Mutations in a nanobody designed against an Idiomarinaceae DUF4440 domain-containing protein

Target sequence: MRYLLLAIAVLFSAAGTAQESVKETTTKAVEAFLYGASIGAPKAHDRFWAEELTYTSSSGERFGKDHLMSGMKDAKAKNPDNVKVWYGAEDIEVKQFGDTVVFNFTLTAEEEGKVTKYFYNTGVLVHRDGRWQAVNWNATKVP

Starting nanobody (VHH): DVQLQASGGGSVQAGGSLRLSCVASQNISSFYRMGWYRQVPGSQRERVALIYRTVIVAAGSVEGRFTISRDNAKNSIYLQMNNLKPEDSAVYYCRAVSKGVYWGQGTQVTVSS

The predicted pose of the binder on its target:
């Protein structure tokens, strides 16, 4: 599987982190995760979810990181040309409490050139090991 | 309500270069995904390149030859097309995604052998 990941890495080396706000850095972390989730990359999930994660799904199920990661044990990232559903984040609102952030957004799901689903998402992020990680996540389907 | 204006198409000999531009009517940082697509008569549009926020990906068929970029200050994205081949001849469209999906008008690229 060949991607243009090297070009991606070069573009991410730029100066944004030196003077970025918490809103900017947490937004970049969530968007990097959503890109990885769109292509089905287990490493993006492993990096983003903290070990103590509590996830509450839109179907009312509650589970942790081990359960979440078990569902993608042998998965490999898709070529972006084969991605059927792209996830995006809109209406981002960030509240900071020391090293902890409450991150609210509307998750969009795009399929076949149309946004077909919306979810209100709330995440609680902590800055740990030089990166933002999610310790709590809720998704609620937009009626 | 978002308007995208694509330009920069034209005729060029094989091996040549073109640069396509797409200007948006609103701040392009509001789109989480933007890209260039192309369409040959009788075929569906195919994705050529995309920007997902800061992540850039080109399709394998144009890897190393085409580069997508953006300039937020000019509300624009670009497609730099190098080493053009006759099979790159198509109508090229820009596309932007936020809560909705928006397409630009096409710009014709014709590559002669």
């Amino acid at each position: 599987m060949r991607y243009l990941l090297l070009a991606i890495a070069v573009l991410f080396s730029a100066a944004g982190t030196a003077q970025e706000s918490v809103k900017e850095t947490t937004t970049k972390a969530v968007e990097a995760f959503l890109y990885g989730a769109s292509i089905g990359a287990p490493k993006a999930h492993d990096r983003f979810w903290a070990e103590e994660l509590t996830y509450t799904s839109s179907s009312g199920e509650r589970f942790g990181k081990d359960h979440l990661m078990s569902g993608m044990k042998d998965a490999k990232a898709k070529n972006p040309d084969n991605v059927k559903v792209w996830y995006g984040a809109e209406d981002i609102e960030v509240k900071q409490f020391g090293d902890t952030v409450v991150f609210n957004f509307t998750l969009t799901a795009e399929e076949e050139g149309k946004v077909t689903k919306y979810f209100y998402n709330t995440g609680v992020l902590v800055h740990r090991d030089g990166r933002w990680q999610a310790v709590n996540w809720n998704a609620t389907k937009v009626p | 309500d978002v308007q995208l204006q694509a330009s920069g198409g034209g005729s060029v000999q094989a091996g040549g270069s073109l640069r396509l531009s797409c200007v948006a009517s609103q701040n392009i940082s509001s789109f989480y995904r933007m890209g260039w697509y192309r369409q040959v008569p009788g075929s569906q549009r195919e994705r050529v390149a995309l920007i997902y926020r800061t992540v850039i990906v080109a399709a394998g068929s144009v890897e190393g030859r085409f580069t997508i970029s953006r300039d937020n200050a000019k509300n624009s994205i670009y497609l730099q097309m190098n080493n053009l081949k006759p099979e790159d001849s198509a109508v090229y469209y820009c596309r932007a995604v936020s809560k909705g999906v928006y397409w630009g008008q096409g710009t014709q690229v014709t590559v002669s052998s």

The site comprised the target's helical residues K28, E31, A32, L34, Y35, P80 and D81, strand residues W86, Y87, T108, E110, K114 and V115, and loop residues N79, E112 and G113. All structures and binding outcomes here were computed, not measured. Numbering runs sequentially along each chain and follows no antibody scheme. Each mutant was made from, and compared with, the best nanobody so far, called the reference.

The first mutant combined R53N in CDR2 with R95L in CDR3. The starting nanobody had no reliable placement on the target, so neither arginine had assignable contacts. The pair was expected to hurt. The mutant was also unplaced, leaving no contacts to explain why.

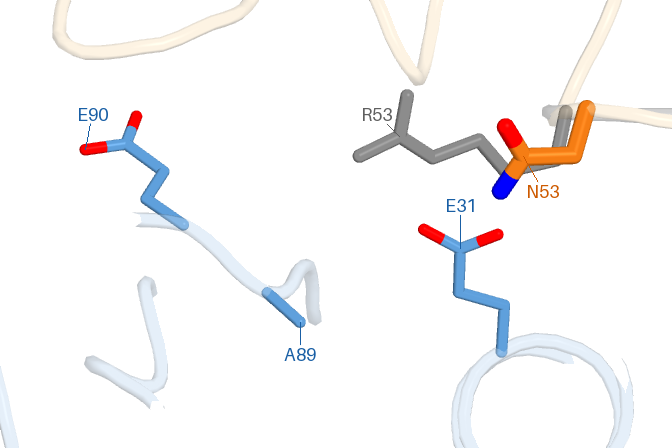
R53N near target E31, A89 and E90, with the old side chain gray, the new one orange and target residues blue. Only one of the repeated predictions is pictured each time, with dashes for its possible hydrogen bonds; a bond that most other predictions lack is treated as absent in the text.

T54S in CDR2 and V101I in CDR3 likewise replaced residues without defined partners. The modelled interface improved greatly, and this mutant became the reference. In its now credible pose, S54 hydrogen-bonded to target E31 through both backbone and side chain, while I101 lay against target E112. Losing a methyl may have eased the hydroxyl's approach, and isoleucine offered more reach, but their contributions were not separated.

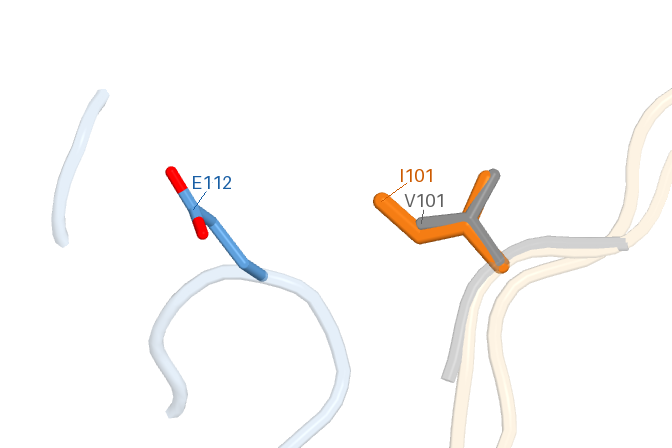
V101I beside target E112.

S54N and V57L altered the serine bonded to target E31 and a CDR2 valine resting on target Y35. Together they were expected to hurt badly. No dependable pose remained, perhaps because the larger side chains crowded the helix.

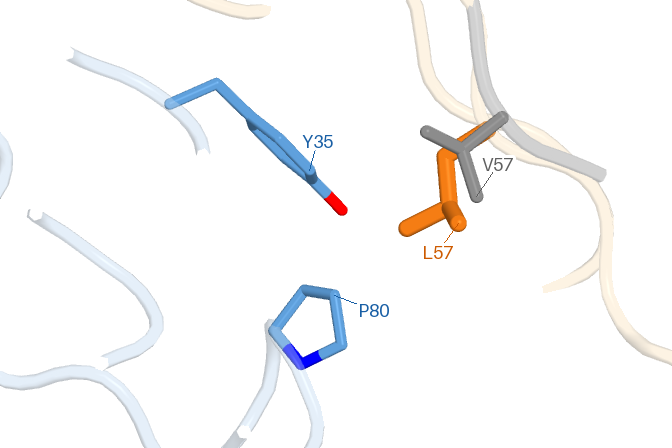
V57L with target Y35 and P80.

R33L was paired with L50I. In CDR1, R33 had lain against target W86 and formed a salt bridge with target E110; in CDR2, L50 had only grazed target Y35, P80 and W86. The modelled interface deteriorated sharply, and the nanobody's position became uncertain. Leucine's inability to pair with glutamate was a plausible cause, although L50I may have contributed.

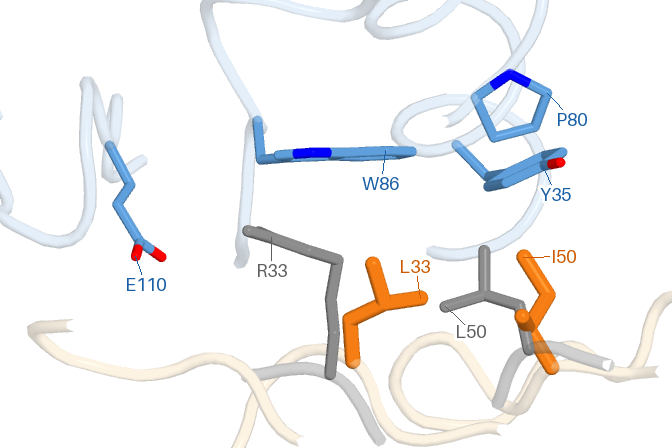
R33L and L50I with target Y35, P80, W86 and E110.

Y52F and K99N came next. Y52, in CDR2, had contacted target Y35 and W86 and hydrogen-bonded to the target backbone at Y87 and G88, while K99, in CDR3, had brushed target G113. The mutations were expected to help, and both were kept. F52 retained the aromatic partners and added target L34. N99 made a backbone-to-backbone hydrogen bond with target G113, against which binder V97 and I101 also settled. A less polar ring in a hydrophobic patch, a closer CDR3, or both could explain the gain.

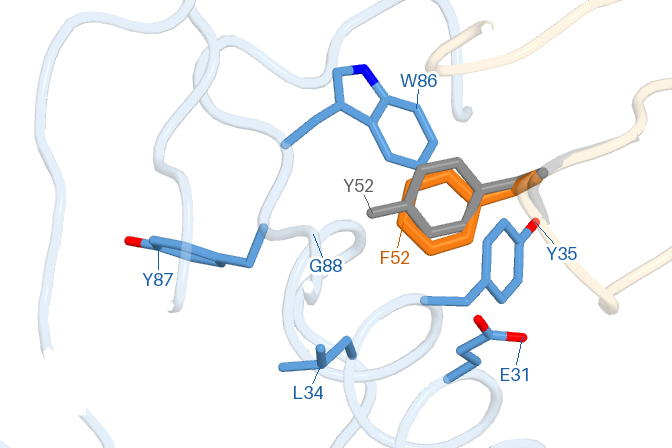
Y52F among target E31, L34, Y35, W86, Y87 and G88.

V57I and S98G changed the valine on target Y35 and a CDR3 serine at the edge of target G113. The modelled interface deteriorated. Both new residues kept those contacts, while binder Y32 exchanged packing on target V115 for a hydrogen bond to target E110. These shifts offered no clear explanation.

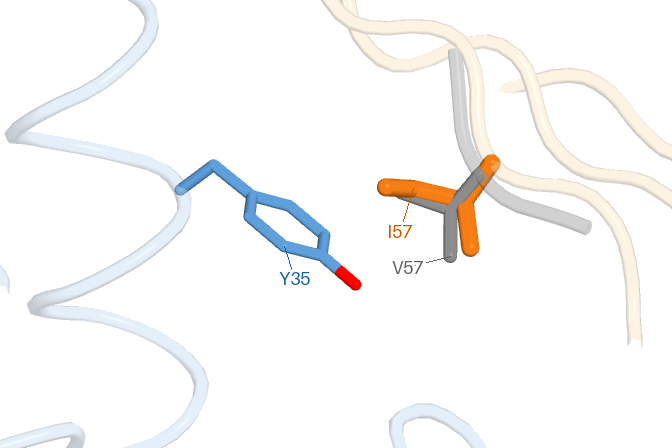
V57I beside target Y35.

F52Y and I101E replaced the ring against target L34, Y35 and W86 and the isoleucine against target E112 and G113. This combination was expected to hurt. Y52 regained a bond to the target Y87 backbone but lost target L34, E101 found no stable partner, and binder V97 left target G113. Repulsion between binder E101 and target E112 may have loosened CDR3.

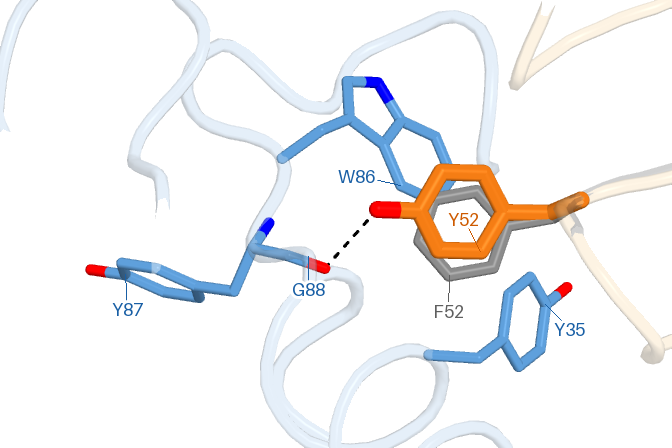
F52Y with target Y35, W86, Y87 and G88.

L50A shortened the leucine skimming target Y35, P80 and W86, and V57L lengthened the valine on target Y35. The result was a large deterioration of the modelled interface. L57 still reached that tyrosine, but A50 made no lasting contact, and framework R47 lost a hydrogen bond to target N79. Despite its light contacts, L50 may have supported the surrounding side chains.

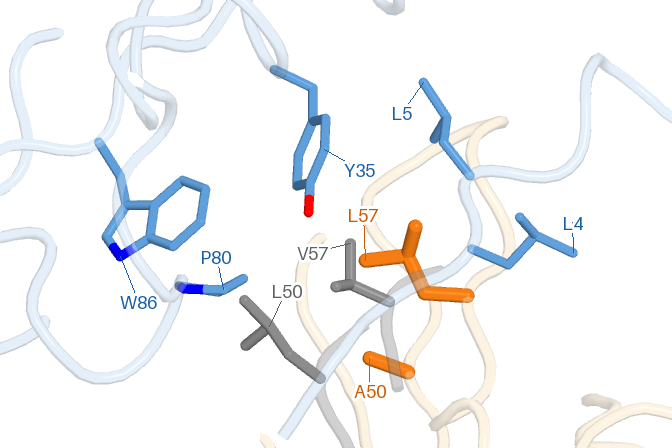
L50A and V57L with target Y35, P80 and W86.

R53Y and S54K replaced two neighbours of target E31: the arginine had packed against it while forming a salt bridge with target E90, and the serine had hydrogen-bonded to it. The changes were expected to hurt severely. The mutant could not be placed reliably, possibly owing to the lost serine hydroxyl and added bulk beside the helix.

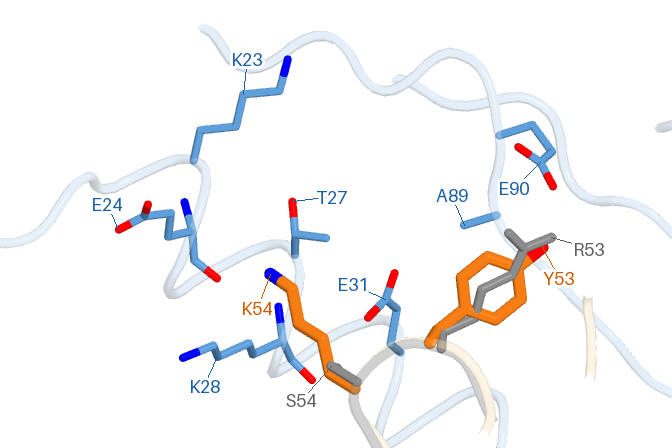
R53Y and S54K near target K28, E31 and E90.

L50Y and V57Y put aromatic rings where leucine had grazed target Y35, P80 and W86 and valine had leaned on target Y35. The modelled interface deteriorated greatly, leaving no convincing pose. There was probably too little room for both rings.

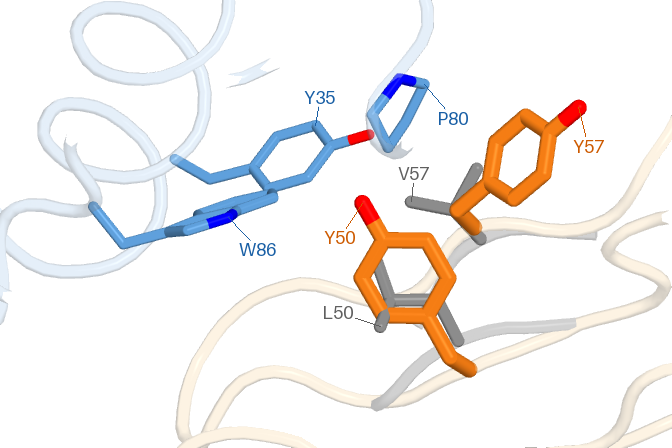
L50Y and V57Y around target Y35, P80 and W86.

Y32R changed a CDR1 tyrosine lying on target E110 and V115, while R53G removed the side chain contacting target E31 and E90. The modelled interface improved, making this the new reference. R32 kept the tyrosine's packing and added a salt bridge to target E110 and a hydrogen bond to the target G113 backbone. G53 scarcely reached the target, but binder L50, F52 and S54 gained packing on target Y35, E31 and K28, respectively. The new charge pair and a closer CDR2 apparently outweighed losing the R53 salt bridge and the N99 backbone bond.

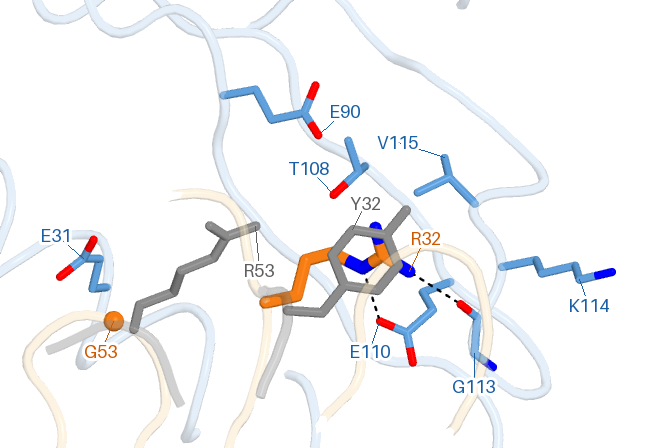
Y32R and R53G with target E31, E90, E110, G113 and V115.

R33I and N99L replaced the arginine engaging target W86 and E110 and an asparagine now only brushing target G113 and K114. They were expected to hurt considerably. As with the mutant carrying R33L, no trustworthy pose survived, suggesting that R32 could not substitute for its neighbour, though N99L may have shared responsibility.

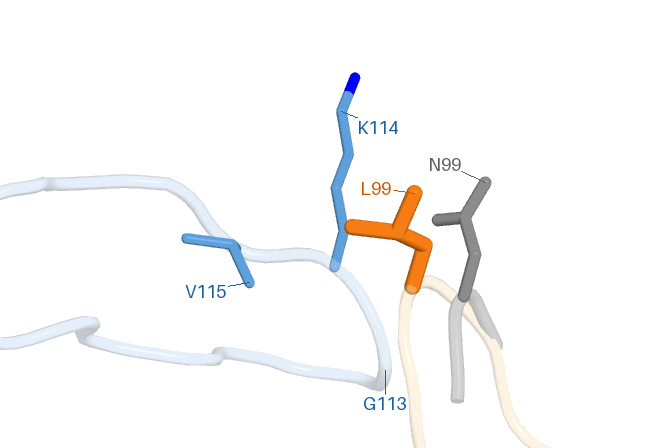
N99L near target G113, K114 and V115.

L50V and G100D affected the leucine now packed on target Y35 and a CDR3 glycine bonded backbone to backbone with target G113. A steep deterioration of the modelled interface followed, and the placement became unreliable. Aspartate may have strained the loop or repelled the acidic surface, and valine may have filled the leucine's space poorly.

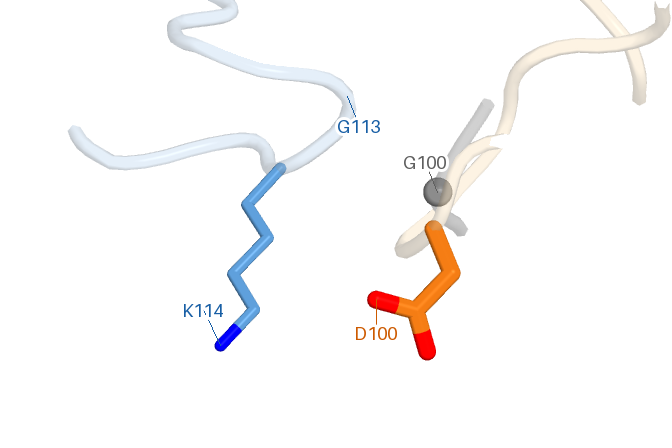
G100D beside target G113 and K114.

R32I and I101L changed the arginine contacting target E110, G113 and V115 and the isoleucine on target E112 and G113. This pair was expected to hurt greatly. L101 preserved its contacts, whereas I32 touched only target G88, and framework Y37 lost its hold on target D81. Loss of the arginine's polar bonds seemed the likelier cause.

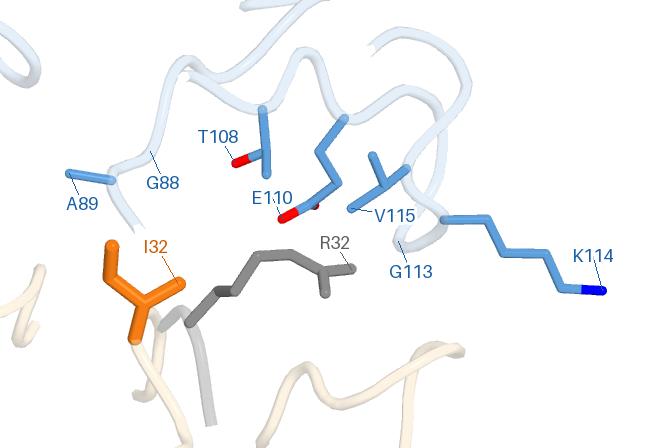
R32I with target G88, E110, G113 and V115.

S54K and V55I replaced the serine contacting target K28 and E31 and a CDR2 valine on target A32 and Y35. The modelled interface deteriorated. K54 stretched along target E24, T27 and K28 but kept only the backbone bond to target E31, while I55 touched target E31 and A32 and left Y35. The added packing presumably did not repay those losses.

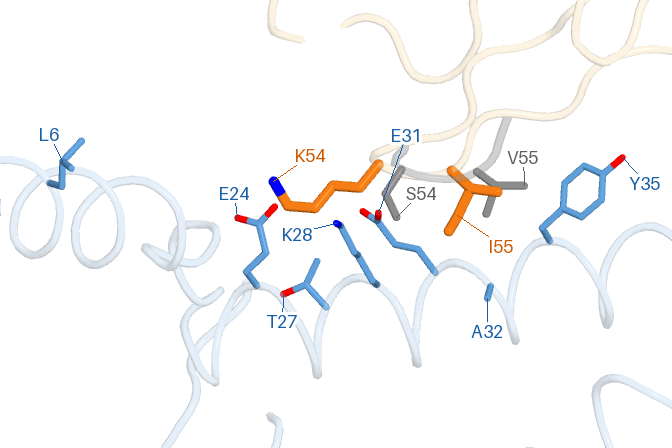
S54K and V55I along target E24, T27, K28, E31, A32 and Y35.

The best design overall carried Y32R, Y52F, R53G, T54S, K99N and V101I, and its confidently modelled interface was greatly improved over the start.

Final nanobody: DVQLQASGGGSVQAGGSLRLSCVASQNISSFRRMGWYRQVPGSQRERVALIFGSVIVAAGSVEGRFTISRDNAKNSIYLQMNNLKPEDSAVYYCRAVSNGIYWGQGTQVTVSS

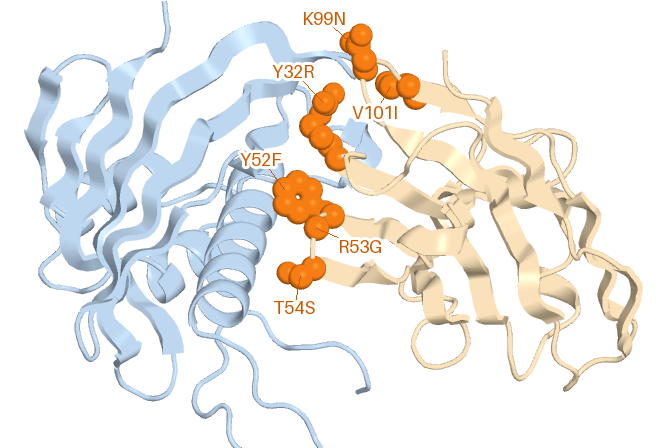
The final complex, with the target pale blue, the nanobody pale orange and side chains differing from the start as orange spheres.

The predictions favored arginines at binder positions 32 and 33 facing target E110, phenylalanine at 52 against target L34, Y35 and W86, and a compact G53 and S54 beside target E31. Around target Y35 they favored leucine at 50 and valines at 55 and 57. Binder V97, G100 and I101 held the target loop at E112 and G113, while framework Y37 and R47 supplied a hydrogen bond and a salt bridge to target D81. Disfavored designs had aliphatic residues at 32 or 33, replacements for L50, larger side chains at 54, 55 or 57, or acids at 100 or 101. Because mutations always came in pairs, each single-position preference remained an inference.